# Mutations in a minibinder against enamine deaminase RidA

Target, enamine deaminase RidA: MTIPAPRAVESGASEVIHHEGYDEAIVSPFVPAIRTVSGARLVFISGVTGAPVYHDHPHVAEVFDAVPRDIEGQVANLFEHLDLALRAAGARRSDVVNLIRFFTNVEEDQNVVNRVQGEWFGGHIPTSSTVEVKRLATDHRLRLEIQAIAAVPAD

Starting binder: MTLREAAEAYLEANRDRFTEDEIESARDIVERMIERGAGLDYDFSDLFAMAIAAAREEGKGKGLDADQVSKLLEIIFELIEEAKAQ

Backbone model:
């Protein structure tokens, strides 16, 4: 069995790589690998949450009191923050190649997050890992953090 | 109630909210899902993954941009949520 050829690049800077065992009939919410094209510029985006990206240290508790408690509100804020980082870097949503998703309760929250993420990406599917953690560092009330990497075409 | 029946009922009840092209594309997405075996007996995680895959395929076939696919996914997710609430 030969390894399938890489599929066409959707963003212009990267291409999806499938290996033996690929079956188009299988529905998957992630792709197994993405390779950047030659000359692509990588953008490493610090983990974003529902809390303000820019917040002072030591922490002022009142800043975090405004963070939504429900996952719907937190994930909406999170993708707004991710969009700000991408735009500042000259990247589009379709330029995201990797996500690492940190939940404090995957079973409770994943359906809402998967819905909002799917809508936000508009059909784009990056590589992804999802894990459950005991808590998120910035504030104990946070339910989700996402770290992203994007690849943009060379100038 | 089948996923096809739920989708037709939802789209008919909400015709004024969407363009004819959006309604046609939403129907096509549901049919792609059904062709892969989707039914309302699946949980949300599976149905959402199937909807995303189907909407991606529809967008490529019709040359839709990401904002257009995002809107179609909002339609599909809402109809799934309404159907499963009944």

All structures and effects on binding described here are computed, not measured.

1. The first variant introduces L73→A and F77→L into helix 4 of the starting binder, the initial template. Both original residues lie against target E119, and F77 also against target R115. Predicted affinity decreases sharply. No reliable binding pose emerges, possibly because the smaller side chains leave too little nonpolar surface against the target helix.

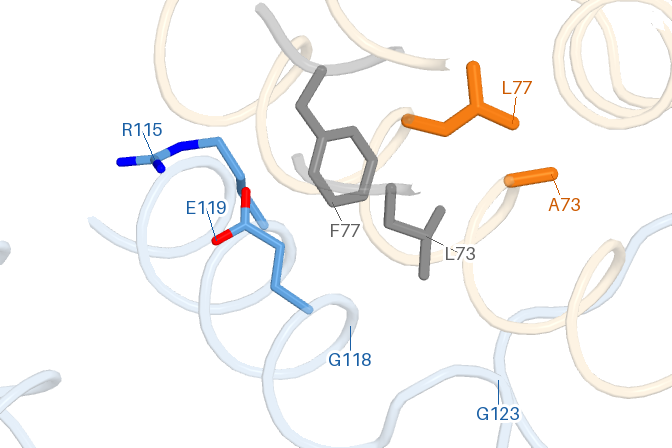
L73→A and F77→L overlaid on the template pose near target R115 and E119, with old side chains gray, new ones orange and target residues blue. Only one of the repeated predictions is pictured each time, with dashes for its possible hydrogen bonds; a bond that most other predictions lack is treated as absent in the text.

2. A66→I, L73→R and E74→D also alter helix 4. A66 grazes target F121 and G122, while L73 and E74 touch target E119, the latter bringing like charges together. The calculation strongly disfavors the variant and cannot place it with confidence. Burying arginine at a leucine site may be costly, but the three effects cannot be separated.

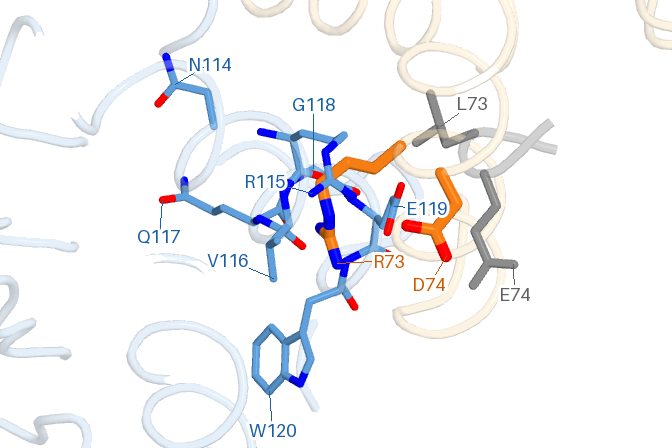
L73→R and E74→D overlaid on the template pose beside target R115, G118 and E119.

3. G39→S changes a loop residue with no steady target contact, and A49→F a helix 3 residue resting on target P29. The modelled interaction gets stronger, and this variant becomes the template. F49 reaches both P29 and N114 of the target, and binder S45 gains hydrogen bonds to target N111 and N114. Since S39 forms no steady contact either, the larger ring filling space at the interface is the likelier cause.

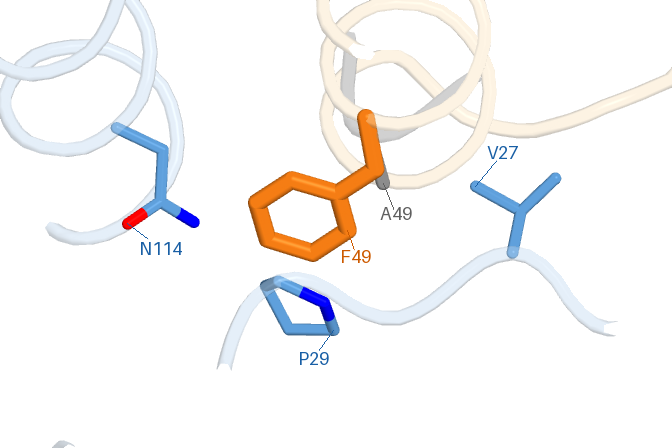
A49→F with target V27, P29 and N114.

4. R56→S, E74→V and E81→V remove three charges. R56, in helix 3, hydrogen-bonds to the backbone of target G123 and sits near target R7; E74 touches target E119; E81 forms a salt bridge with target R115. Predicted affinity decreases. S56 keeps the backbone bond and V74 the packing, but V81 loses contact and binder S45 loses a hydrogen bond to target N111. These losses may outweigh the relief of charge repulsion.

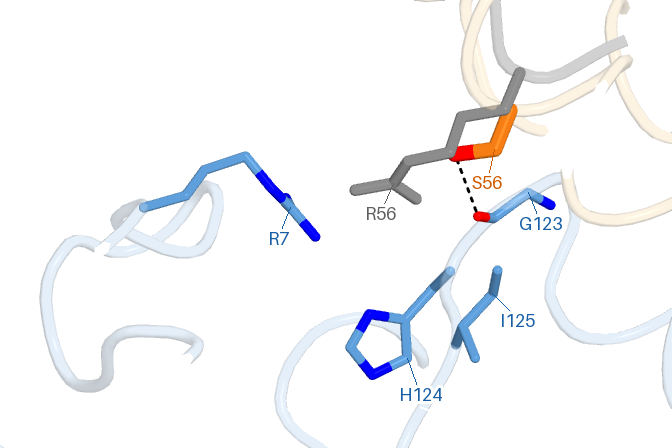
R56→S with target R7, G123 and I125.

5. In helix 3, F44→D replaces a ring touching target N111, and F49→L one touching target P29 and N114. By the model, this variant is far less likely to bind. Its pose is uncertain, but losing two aromatic surfaces and desolvating an aspartate are plausible penalties.

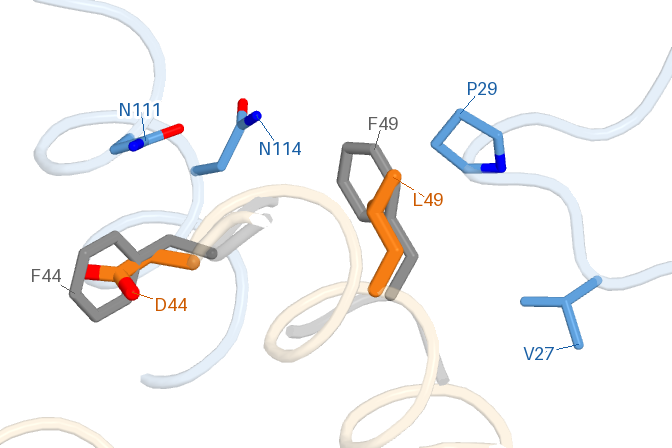
F44→D and F49→L with target P29, N111 and N114.

6. R56→E, L73→Y and F77→Q come together. R56 bonds to the backbone of target G123, L73 now only brushes target G118, E119, G122 and G123, and F77 lies on target R115 and E119. The modelled interaction gets much weaker, with no dependable pose. Glutamate cannot donate arginine's hydrogen bond, tyrosine may crowd the interface, and glutamine lacks the ring; any of these could contribute.

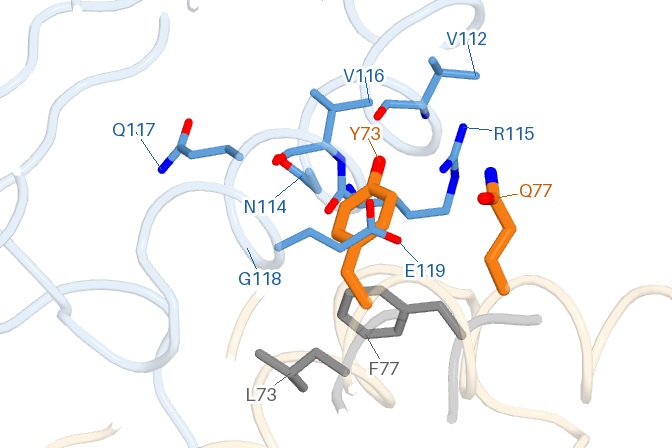
L73→Y and F77→Q overlaid on the template pose near target R115, G118 and E119.

7. F48→G removes a helix 3 ring lying against target N111 and R115, while A53→I enlarges a residue that skims target V27. The calculation disfavors the pair. I53 settles against V27, but G48 has no steady contact, and binder S45 loses its hydrogen bond to target N114. The added packing probably fails to compensate for the missing ring, and glycine may also loosen the helix.

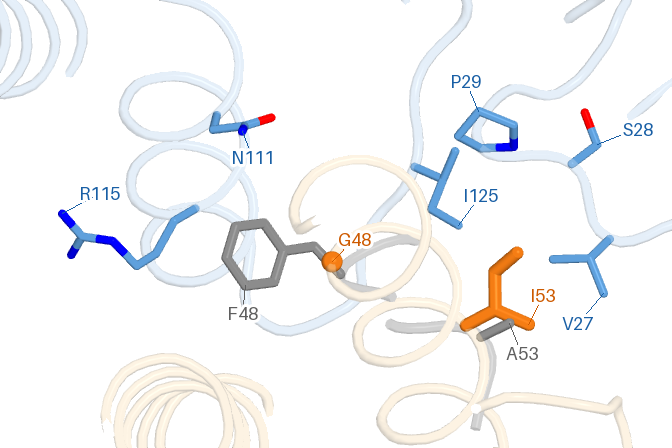
F48→G and A53→I with target V27, N111 and R115.

8. F44→P and F48→Y replace two rings that touch target N111, with F48 also contacting target R115. Predicted affinity increases greatly, making this the new template. P44 retains the N111 contact and Y48 adds target N114, although the salt bridge from binder E81 to R115 is lost. Tyrosine may suit this polar patch while preserving aromatic packing, and proline may stiffen the beginning of helix 3; neither is tested alone.

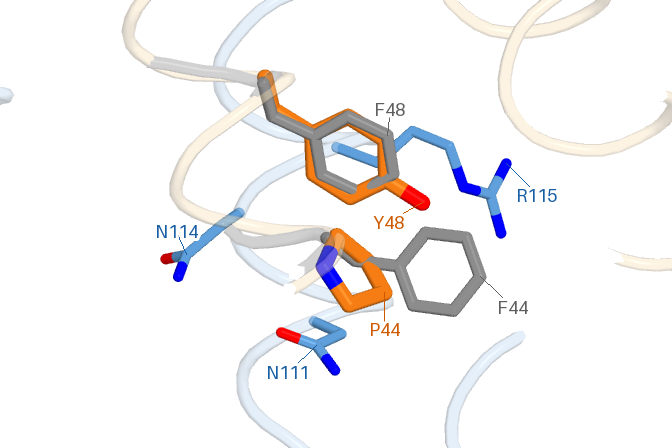
F44→P and F48→Y with target N111, N114 and R115.

9. R56→K alters a residue that bonds to the backbone of target G123 and rests on target I125, and E74→Y removes the negative charge beside target E119. Predicted affinity is essentially unchanged, and the template is retained. K56 touches G123 without the hydrogen bond, and Y74 lies against E119. Reduced repulsion may offset the lost arginine contacts.

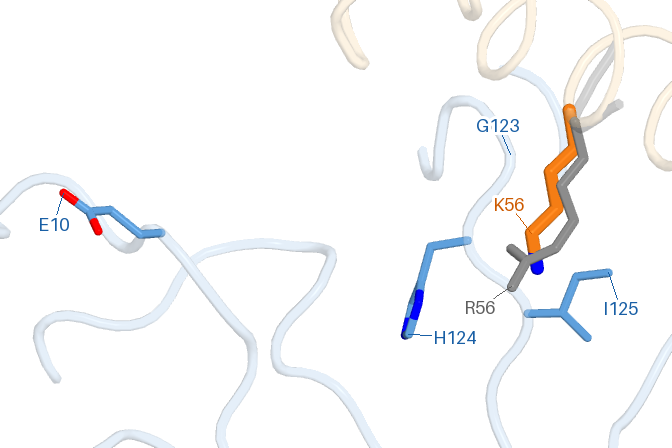
R56→K with target G123, H124 and I125.

10. S45→Q is paired with E74→A. S45, in helix 3, hydrogen-bonds to target N111 and N114, and E74 touches target E119. The modelled interaction gets far weaker. Q45 bonds to target Q110 and N114 but not N111, which also loses contact with binder P44. A74 still touches E119, so the likelier cause is the longer glutamine disrupting a close fit around N111.

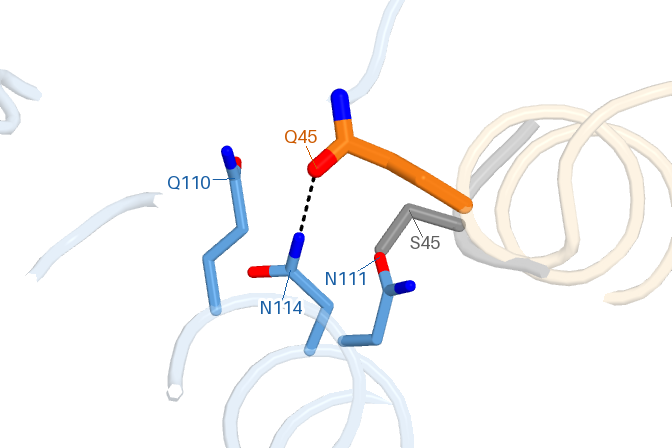
S45→Q with target Q110, N111 and N114.

11. V69→A and E81→R change helix 4 residues that rest on target G122 and R115, respectively. This variant is much less likely to bind, by the model. Both contacts persist, but R81 places a positive charge beside R115, a probable source of repulsion. Binder R36 and Y48 also lose their respective packing against target V27 and N111.

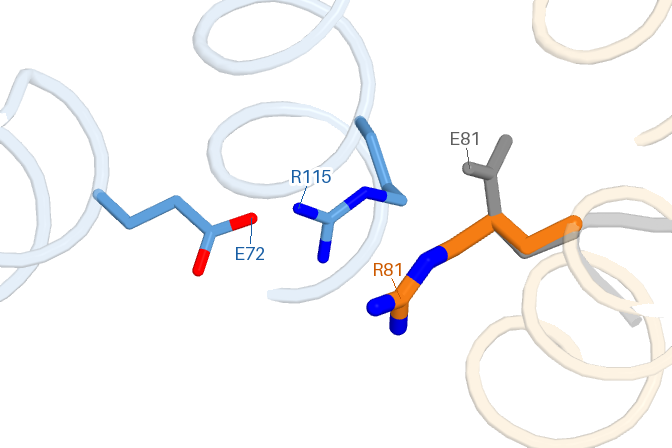
E81→R with target E72 and R115.

12. I52→K changes a helix 3 residue lying against target G118 and I125, and E81→K a neighbor of target R115. Predicted affinity decreases steeply, and the binder cannot be positioned reliably. One lysine would presumably bury a charge in a nonpolar contact, while the other would repel R115.

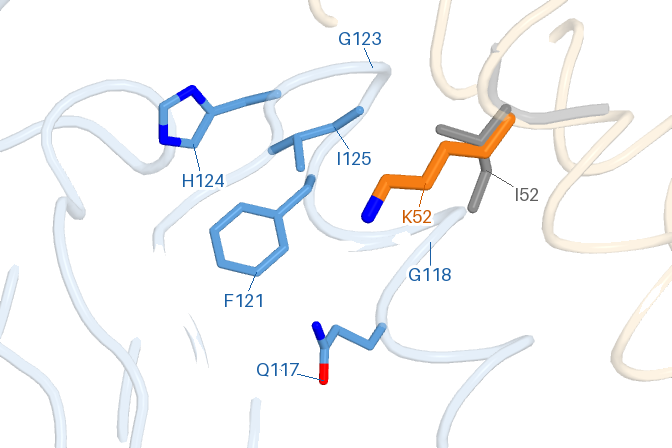
I52→K overlaid on the template pose near target G118 and I125.

13. Y48→D replaces the ring spanning target N111, N114 and R115, and A66→N a residue in faint contact with target G122. The combination is heavily disfavored by the calculation. D48 forms a salt bridge with R115, and N66 bonds to the backbone of target F121 and G122, but binder P44 and S45 lose their contacts with N111. The new polar bonds apparently cannot replace the ring and the contacts around it.

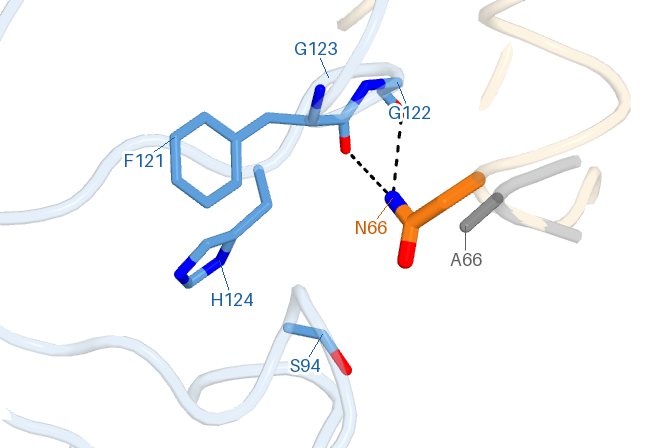
A66→N with target F121 and G122.

14. E74→D shortens the acid next to target E119, and F77→Q replaces the ring covering target R115, G118 and E119. By the model, binding becomes far less likely, and no trustworthy pose results. Aspartate keeps the like charge, while glutamine gives up nonpolar surface. Every variant lacking F77 fares poorly, suggesting that the ring matters, although each carries other mutations.

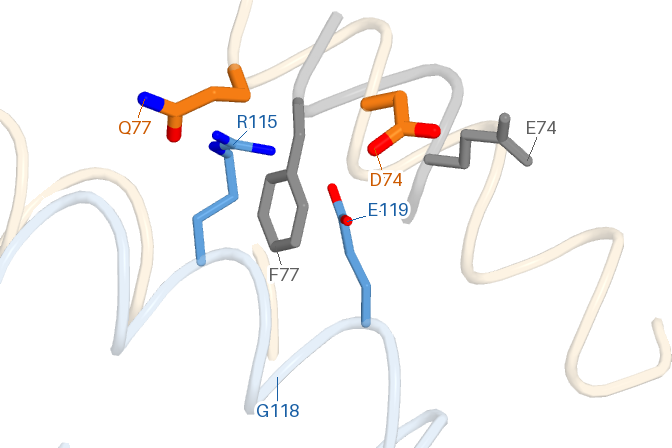
E74→D and F77→Q with target R115, G118 and E119.

15. V69→T, E74→R and E81→D alter helix 4 residues touching target G122, E119 and R115, respectively. The modelled interaction gets stronger, and all three mutations are kept. T69 stays against G122, R74 forms a salt bridge with E119, and D81 forms another with R115. Improved charge pairing is the likely reason, though no single mutation can be credited.

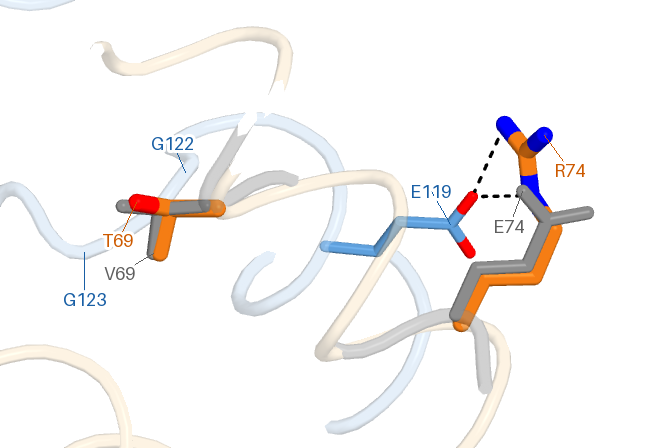
V69→T and E74→R with target E119 and G122.

Variant 15 is the best design overall, with a confidently modelled interface and much higher predicted affinity than the starting binder. It carries G39→S, F44→P, F48→Y, A49→F, V69→T, E74→R and E81→D.

Final binder: MTLREAAEAYLEANRDRFTEDEIESARDIVERMIERGASLDYDPSDLYFMAIAAAREEGKGKGLDADQTSKLLRIIFELIDEAKAQ

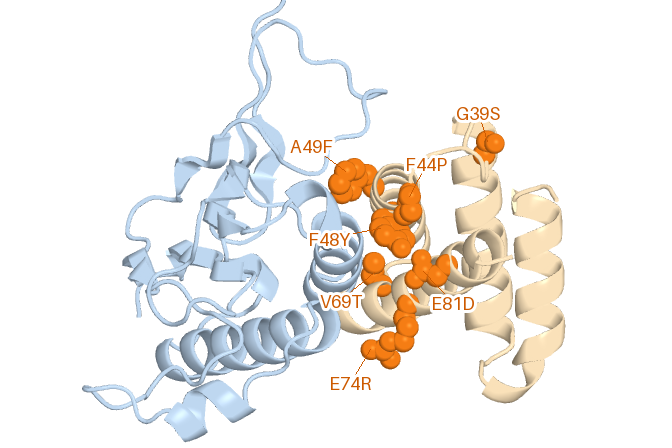
The final complex, with the target pale blue, the binder pale orange and side chains that differ from the start as orange spheres.

The predictions favor a binder that engages RidA mainly through helices 3 and 4, although these preferences come from combined mutations. On helix 3, they favor aromatic residues at 48 and 49 against target N111, R115, P29 and N114, with proline at 44 and a small hydrogen-bonding serine at 45. Nonpolar I52 covers target G118 and I125, and R56 donates a hydrogen bond to the backbone of target G123. Binder R36, M50 and A53 meet target V27.

On helix 4, the predictions favor nonpolar L73 and F77, with S70 bonding to the target backbone, a positive residue at 74 opposite target E119 and a negative one at 81 opposite target R115. They disfavor variants that remove the rings at 48, 49 or 77, lengthen residue 45, put a positive charge at 52 or 73, or set one against target R115.